The target is an inhibitor of apoptosis repeat-containing protein from Hydnaceae, possibly a single domain of it.

Target sequence: MAPNYRYYTHRLASFDSQTISVVPTKGSRAAKSITFTWPHPPTFGATPRTLAAAGFYFAPEQGSGDRVVCFFCDVGLANWEKTDSPFEEHYTRNEDGCPWAAARCSLEKDRVKRGKTFIWKFSSPSRIPTDPARYNVRLRTFKGWPYDKAKGHNCTSKALARAGFVFAPDDDGYEDMAKCFYCDRELSGWSPDDDPL

Starting minibinder sequence: SAKIVPVDPKSPADAMKFFTSILLNVDRLSIEDVEVLIEMAEDSLKELEKSDVSEEEYKILKENFEETKKYLEEKLEEKKKEAGQ

Predicted complex (target, then binder):
């Protein structure tokens, strides 16, 4: 069954290995299969978990054995270095064009380390969760939300985005999962009378 | 830092969606990243010629990819001047 890379667990699983078929550029030789595994040690900032969280899945090819692609905007990134953060690499390149880069990845700008955790530090009012532009980037993540067409259902994409959620579906009964990266709430199984706030 | 690298889009329409997205950030991209995007626009024009899109879609997509390439080339020149290249 083909993976669905809108699902975090499918993006994460892509890093187990990838096999591609290649055809020699000259001659009539048969296609060959090449298997890639994620080539960087866990001391890199770019790990399967951080890459998948930043919206990437593993999509290697010859000459780019560490290539990843964003499920939302299709940007391809490769040649990862030890200190690279997938969140930073994503939002510096496509924050204005990718809802996942804006709604999830760019939040790393607003986090300041404090021991083993962090605190929120918003550089301007335009960065706070209630800002209309921040609301809009979260709303754009709700492509395919199941409850916008159900008459009388309170848990619309607009209501969830206003409450700080992004659409973060997964398989195995979590197809309506939404996550708030400000307060770490992860909720699914939305009933019509639920209040997202 | 990581580098933008070419990706084979599923269709010319998907390639254009990618450009519509990434072009919003071109001013912040490196010279090297913009050079890769120009290569991708050229590849999209080649793939469009092989595609089975309608004549109407072909004309729209061809114009859009050509304008994208021109825009990226102008930005590349601008960035090279700023860098003293």

All structures and binding effects described here are computed predictions, not measurements.

## Trial 1: Ile4 and Ser21

I4F/S21L is predicted to weaken binding. In the binder's N-terminal loop, Ile4 rests against target Arg93, whereas phenylalanine meets Val75 instead. In helix 1, Leu21 still touches target Gly97 but lacks the hydroxyl that serine offers, and the hydrogen bonds to Asn94 and the Gly97 backbone disappear. Either mutation could be responsible. The starting design remains the parent sequence.

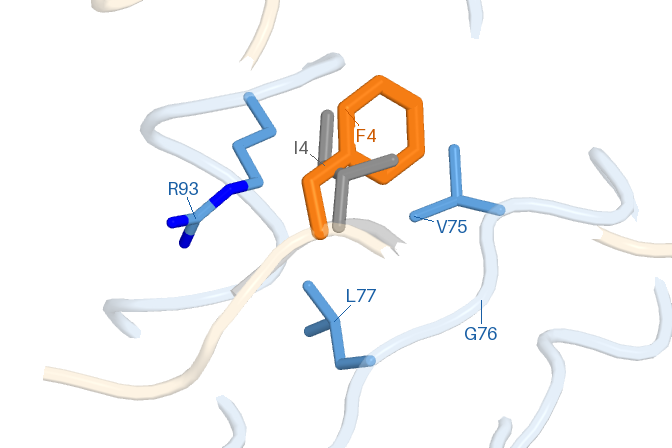
I4F, with the old side chain in gray, the new one in orange, and target Val75, Gly76, Leu77 and Arg93 in blue. These views use one predicted model apiece and draw its polar contacts as dashes; some don't hold up in repeat predictions, and the text doesn't count them.

## Trial 2: Ala2 and Ser21

A2V/S21H is predicted to be very damaging. The bulkier Val2 adds contact with target Leu77 and shifts the N-terminal backbone's hydrogen bonds from target Asp84 and Glu89 to Asn79. His21, although polar, loses serine's hydrogen bonds just as leucine does. Both sites may prefer small residues, but their effects cannot be separated here.

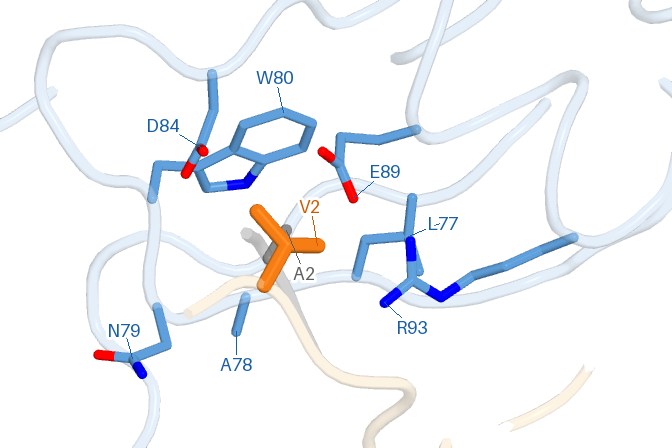
A2V among target Leu77, Asn79, Trp80, Asp84, Glu89 and Arg93.

## Trial 3: Leu24 and Glu63

L24V/E63K is predicted to be advantageous. Position 24 in helix 1 lies against target Asp96 with either side chain, while position 63 in helix 3 has no lasting target contact before or after. Binder Ser21 stops packing against target Gly97. These contacts do not explain the gain, and neither mutation can take sole credit. Both enter the parent sequence.

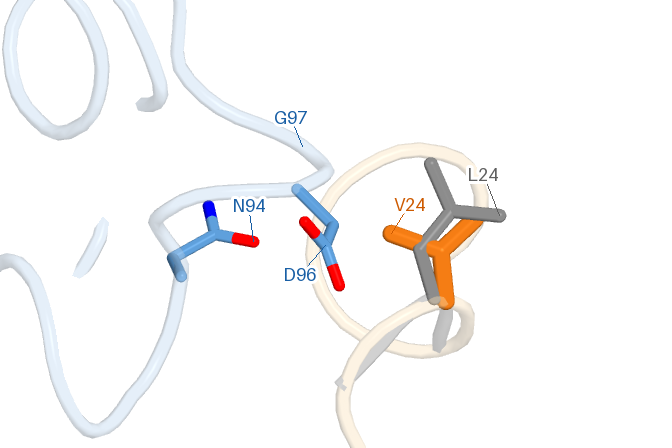
L24V with target Asn94, Asp96 and Gly97.

## Trial 4: Ile4 and Arg28

The pair I4E/R28F is predicted to weaken binding sharply. In the parent sequence, Ile4 contacts target Val75 and Arg93, and Arg28 in helix 1 forms salt bridges with target Glu95 and Asp96. The variant cannot be placed reliably on the target, so its contacts are unknown. Putting a charge at a packing position and removing the partner of an acidic patch are both plausible costs.

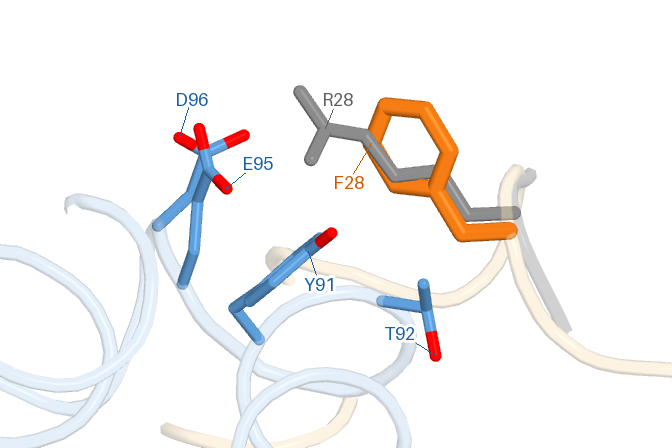
R28F, with the variant overlaid on the parent's pose, near target Tyr91, Thr92, Glu95 and Asp96.

## Trial 5: Lys3 and Ile22

K3L/I22L is predicted to be highly harmful. Leu3 keeps the binder loop's main-chain hydrogen bond with target Ala78 and adds contact with Asn79. In helix 1, Leu22 sits against target Asn94 as isoleucine does. With no contact lost, the cause is unclear, though the missing positive charge or the altered branching at position 22 may matter.

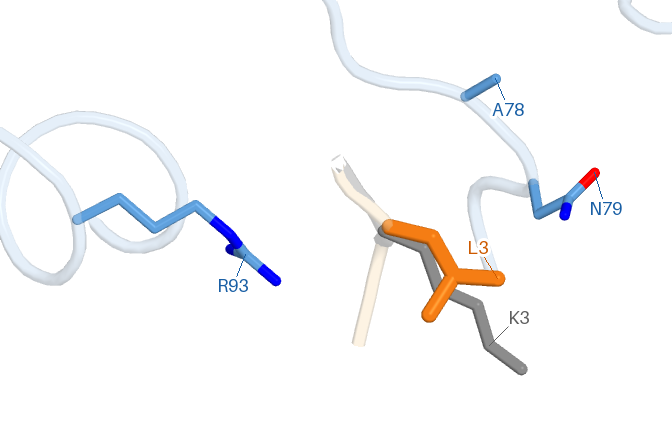
K3L with target Ala78, Asn79 and Arg93.

## Trial 6: Ser1 and Leu29

Together, the mutations S1E/L29I are predicted to be severely damaging. Glu1 retains the backbone hydrogen bonds to target Glu81 and Asp84 and gains a salt bridge with Arg93, but it also brings negative charge close to Glu89. Repulsion in this acidic region may outweigh the new pairing. Ile29, in the loop after helix 1, still contacts target Arg93, although its different shape could contribute too.

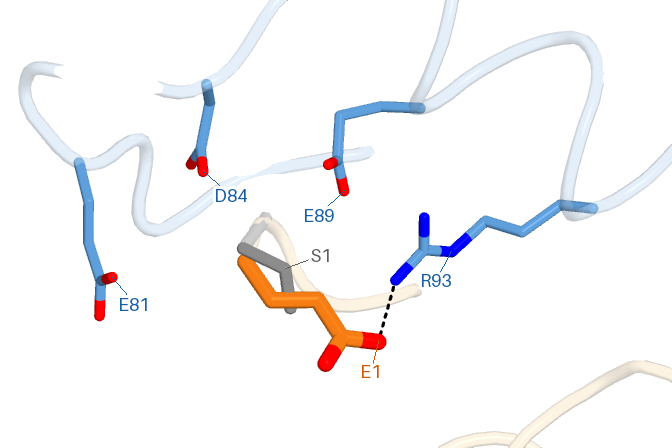
S1E among target Glu81, Asp84, Glu89 and Arg93.

## Trial 7: Leu29

On its own, L29V is predicted to weaken binding. Valine still reaches target Arg93, and binder Val5 picks up contact with target Gly76. A likely reading is that the shorter, beta-branched side chain covers the arginine less well than leucine does.

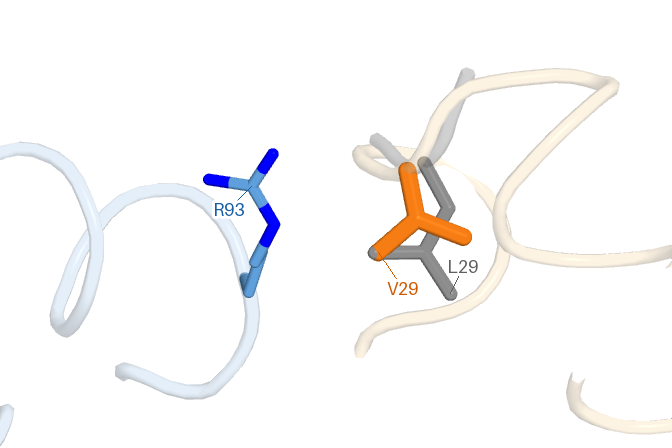
L29V beside target Arg93.

## Trial 8: Phe18 and Val36

F18M/V36T is predicted to be harmful. Met18 in helix 1 meets the same target residues as phenylalanine, Asp74 and Val75, and position 36 in helix 2 has no steady target partner either way. Elsewhere, binder Asp8 gains a salt bridge with target Arg67, binder Ile22 replaces Ile4 against target Val75, and binder Val7 leaves target Val69. The rigid ring may pack better than flexible methionine, or the polar threonine may unsettle the binder's fold.

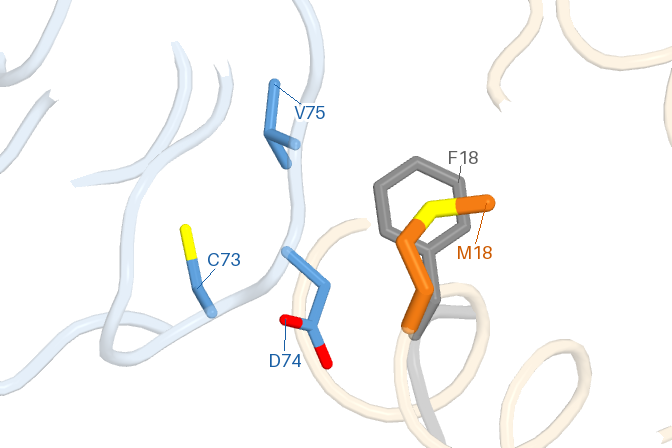
F18M with target Cys73, Asp74 and Val75.

## Trial 9: Lys3

The single mutation K3W is predicted to weaken binding greatly. Like leucine, tryptophan preserves the main-chain bond with target Ala78 and adds contact with Asn79. Both replacements remove a positive charge, which suggests that lysine suits this acidic target surface better than a hydrophobic residue, even without a modelled salt bridge.

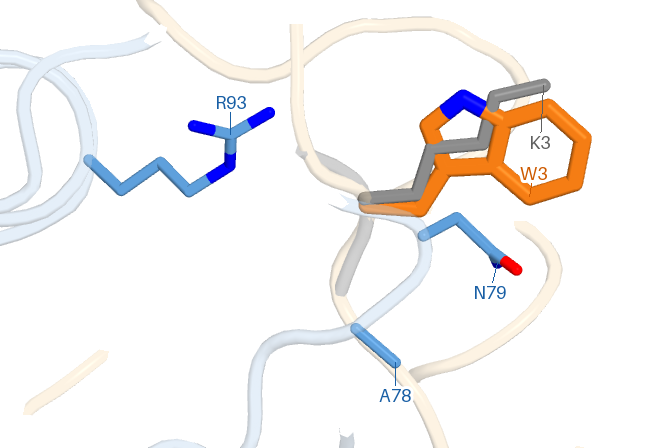
K3W with target Ala78, Asn79 and Arg93.

## Trial 10: Asn25

N25H is predicted to be very harmful. Asn25 in helix 1 nestles against target Arg93, Asn94 and Asp96, hydrogen bonding to Asn94 and the Asp96 backbone. Histidine keeps the backbone bond and also touches Glu95, but trades the Asn94 bond for one to the Asp96 side chain. Binder Arg28 loses its salt bridge with Asp96, and binder Ile4 parts from target Val75. The larger ring appears to disturb a closely fitted polar network.

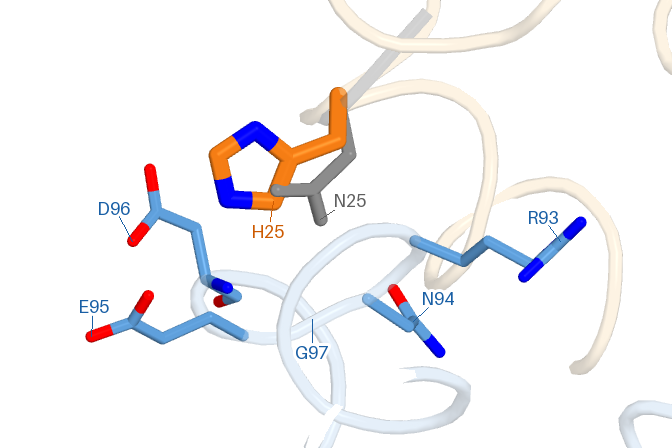
N25H along the target stretch from Arg93 to Gly97.

## Trial 11: Ser21

S21P is predicted to be strongly damaging. Proline touches target Gly97 but gives up serine's hydrogen bonds to Asn94 and the Gly97 backbone. Binder Asn25 also loses its hold on Asn94, while in the N-terminal loop Ile4 leaves target Val75 and Val5 gains contact with target Gly76. The missing hydroxyl is a plausible cost in every replacement tried here, and proline may also distort helix 1.

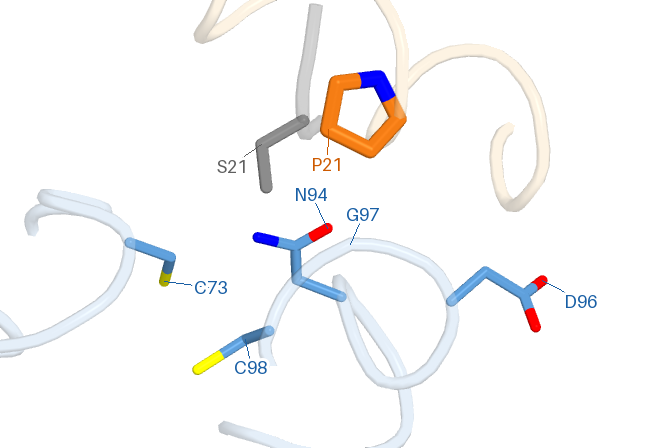
S21P with target Cys73, Asn94, Asp96, Gly97 and Cys98.

## Trial 12: Leu29

L29G is predicted to weaken binding substantially. Without a side chain, position 29 no longer holds target Arg93, and binder Ile4 loses contact with target Val75. The penalty exceeds that of valine, consistent with a need for nonpolar bulk here, although glycine may also loosen the loop.

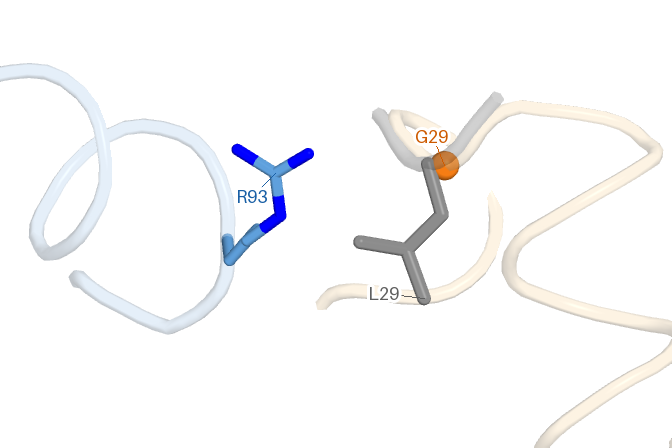
L29G with target Arg93.

## Trial 13: Ser1 and Ala2

The combination S1G/A2L is predicted to be damaging. Gly1 keeps the backbone bond to target Glu81 but not to Asp84. Leu2 spreads onto target Leu77, Ala78 and Asn79, and its backbone bonds to Asn79 in place of Asp84 and Glu89. The shift resembles that seen with valine, suggesting that bulk at position 2 displaces the terminus, though neither mutation is tested alone.

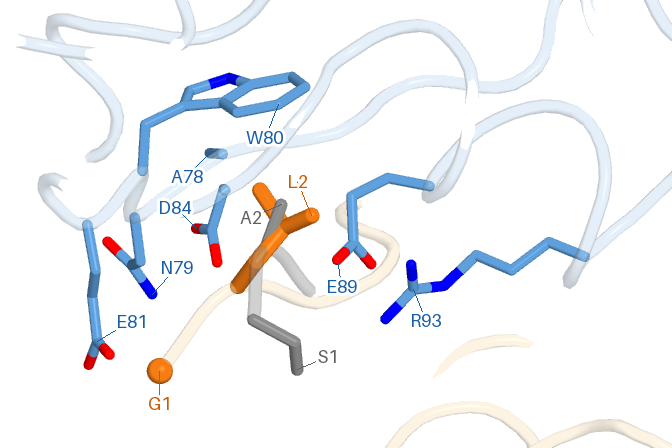
S1G/A2L among target Ala78, Asn79, Trp80, Glu81, Asp84, Glu89 and Arg93.

## Trial 14: Pro9

P9F is predicted to be helpful. Pro9, in the loop before helix 1, has no persistent target contact, and phenylalanine only grazes target Asp74. Binder Val7 loses contact with target Val69. This does little to explain the gain, which might come from releasing proline's backbone constraint. P9F joins the parent sequence.

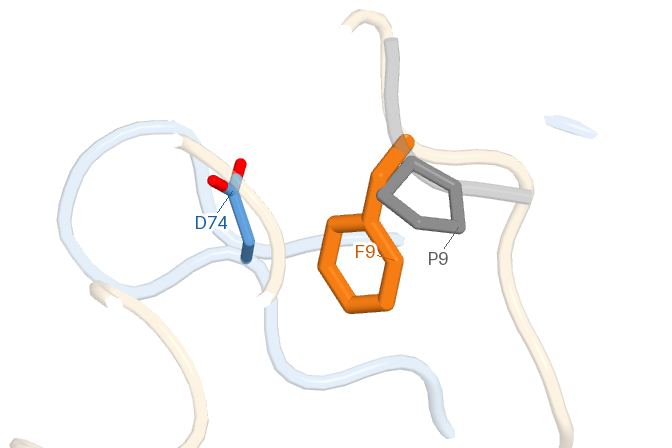
P9F near target Asp74.

## Trial 15: Val24

V24K is predicted to strengthen binding. Lysine lies against target Asp96 as valine does, and binder Ser21 regains its packing against target Gly97. A positive side chain probably complements the acidic target loop better, although no salt bridge from Lys24 is modelled. The mutation is carried forward.

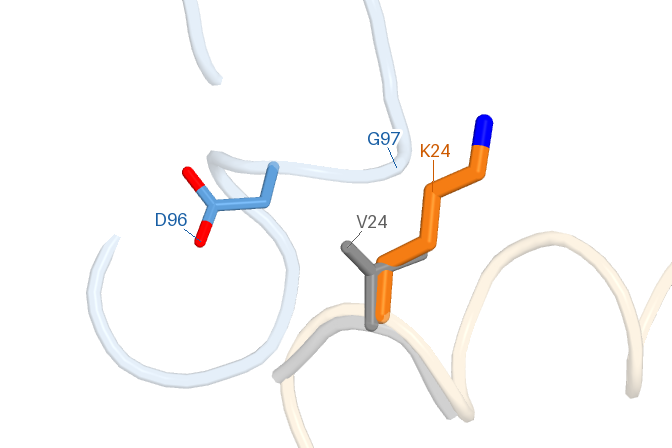
V24K with target Asp96 and Gly97.

## What the predictions favor

The best design carries P9F/L24K/E63K relative to the start. It is predicted to bind far better, with a confidently modelled interface.

Final sequence: SAKIVPVDFKSPADAMKFFTSILKNVDRLSIEDVEVLIEMAEDSLKELEKSDVSEEEYKILKKNFEETKKYLEEKLEEKKKEAGQ

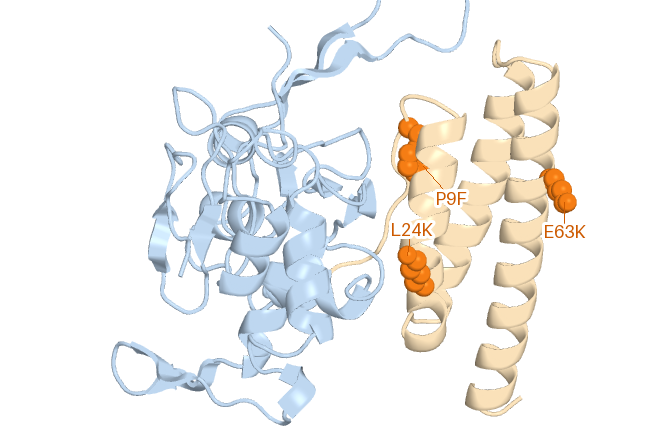
The final complex, with the target in pale blue, the binder in pale orange and side chains that differ from the start as orange spheres.

The predictions favor an extended binder N-terminus held largely through its backbone. Ser1 and a small Ala2 bond to the target's acidic Glu81, Asp84 and Glu89, while Lys3 and Val5 pair with the main chain of target Ala78 and Gly76. Nonpolar packing comes from binder Ile4 and Leu29 on target Arg93, which also forms a salt bridge with binder Asp33, and from binder Phe18 on target Asp74 and Val75. At binder position 9, phenylalanine is preferred to proline.

Along helix 1, the predictions favor compact polar residues, Ser21 and Asn25, for hydrogen bonding to the target loop from Asn94 to Gly97, with positive Lys24 and Arg28 facing its acidic residues. They disfavor a bulky hydrophobe at position 3, proline at 21, histidine at 25 and smaller side chains at 29. On the less direct evidence of paired mutations, they also argue against acidic residues at positions 1 and 4, extra bulk at 2 and 21, and losing the charge at 28.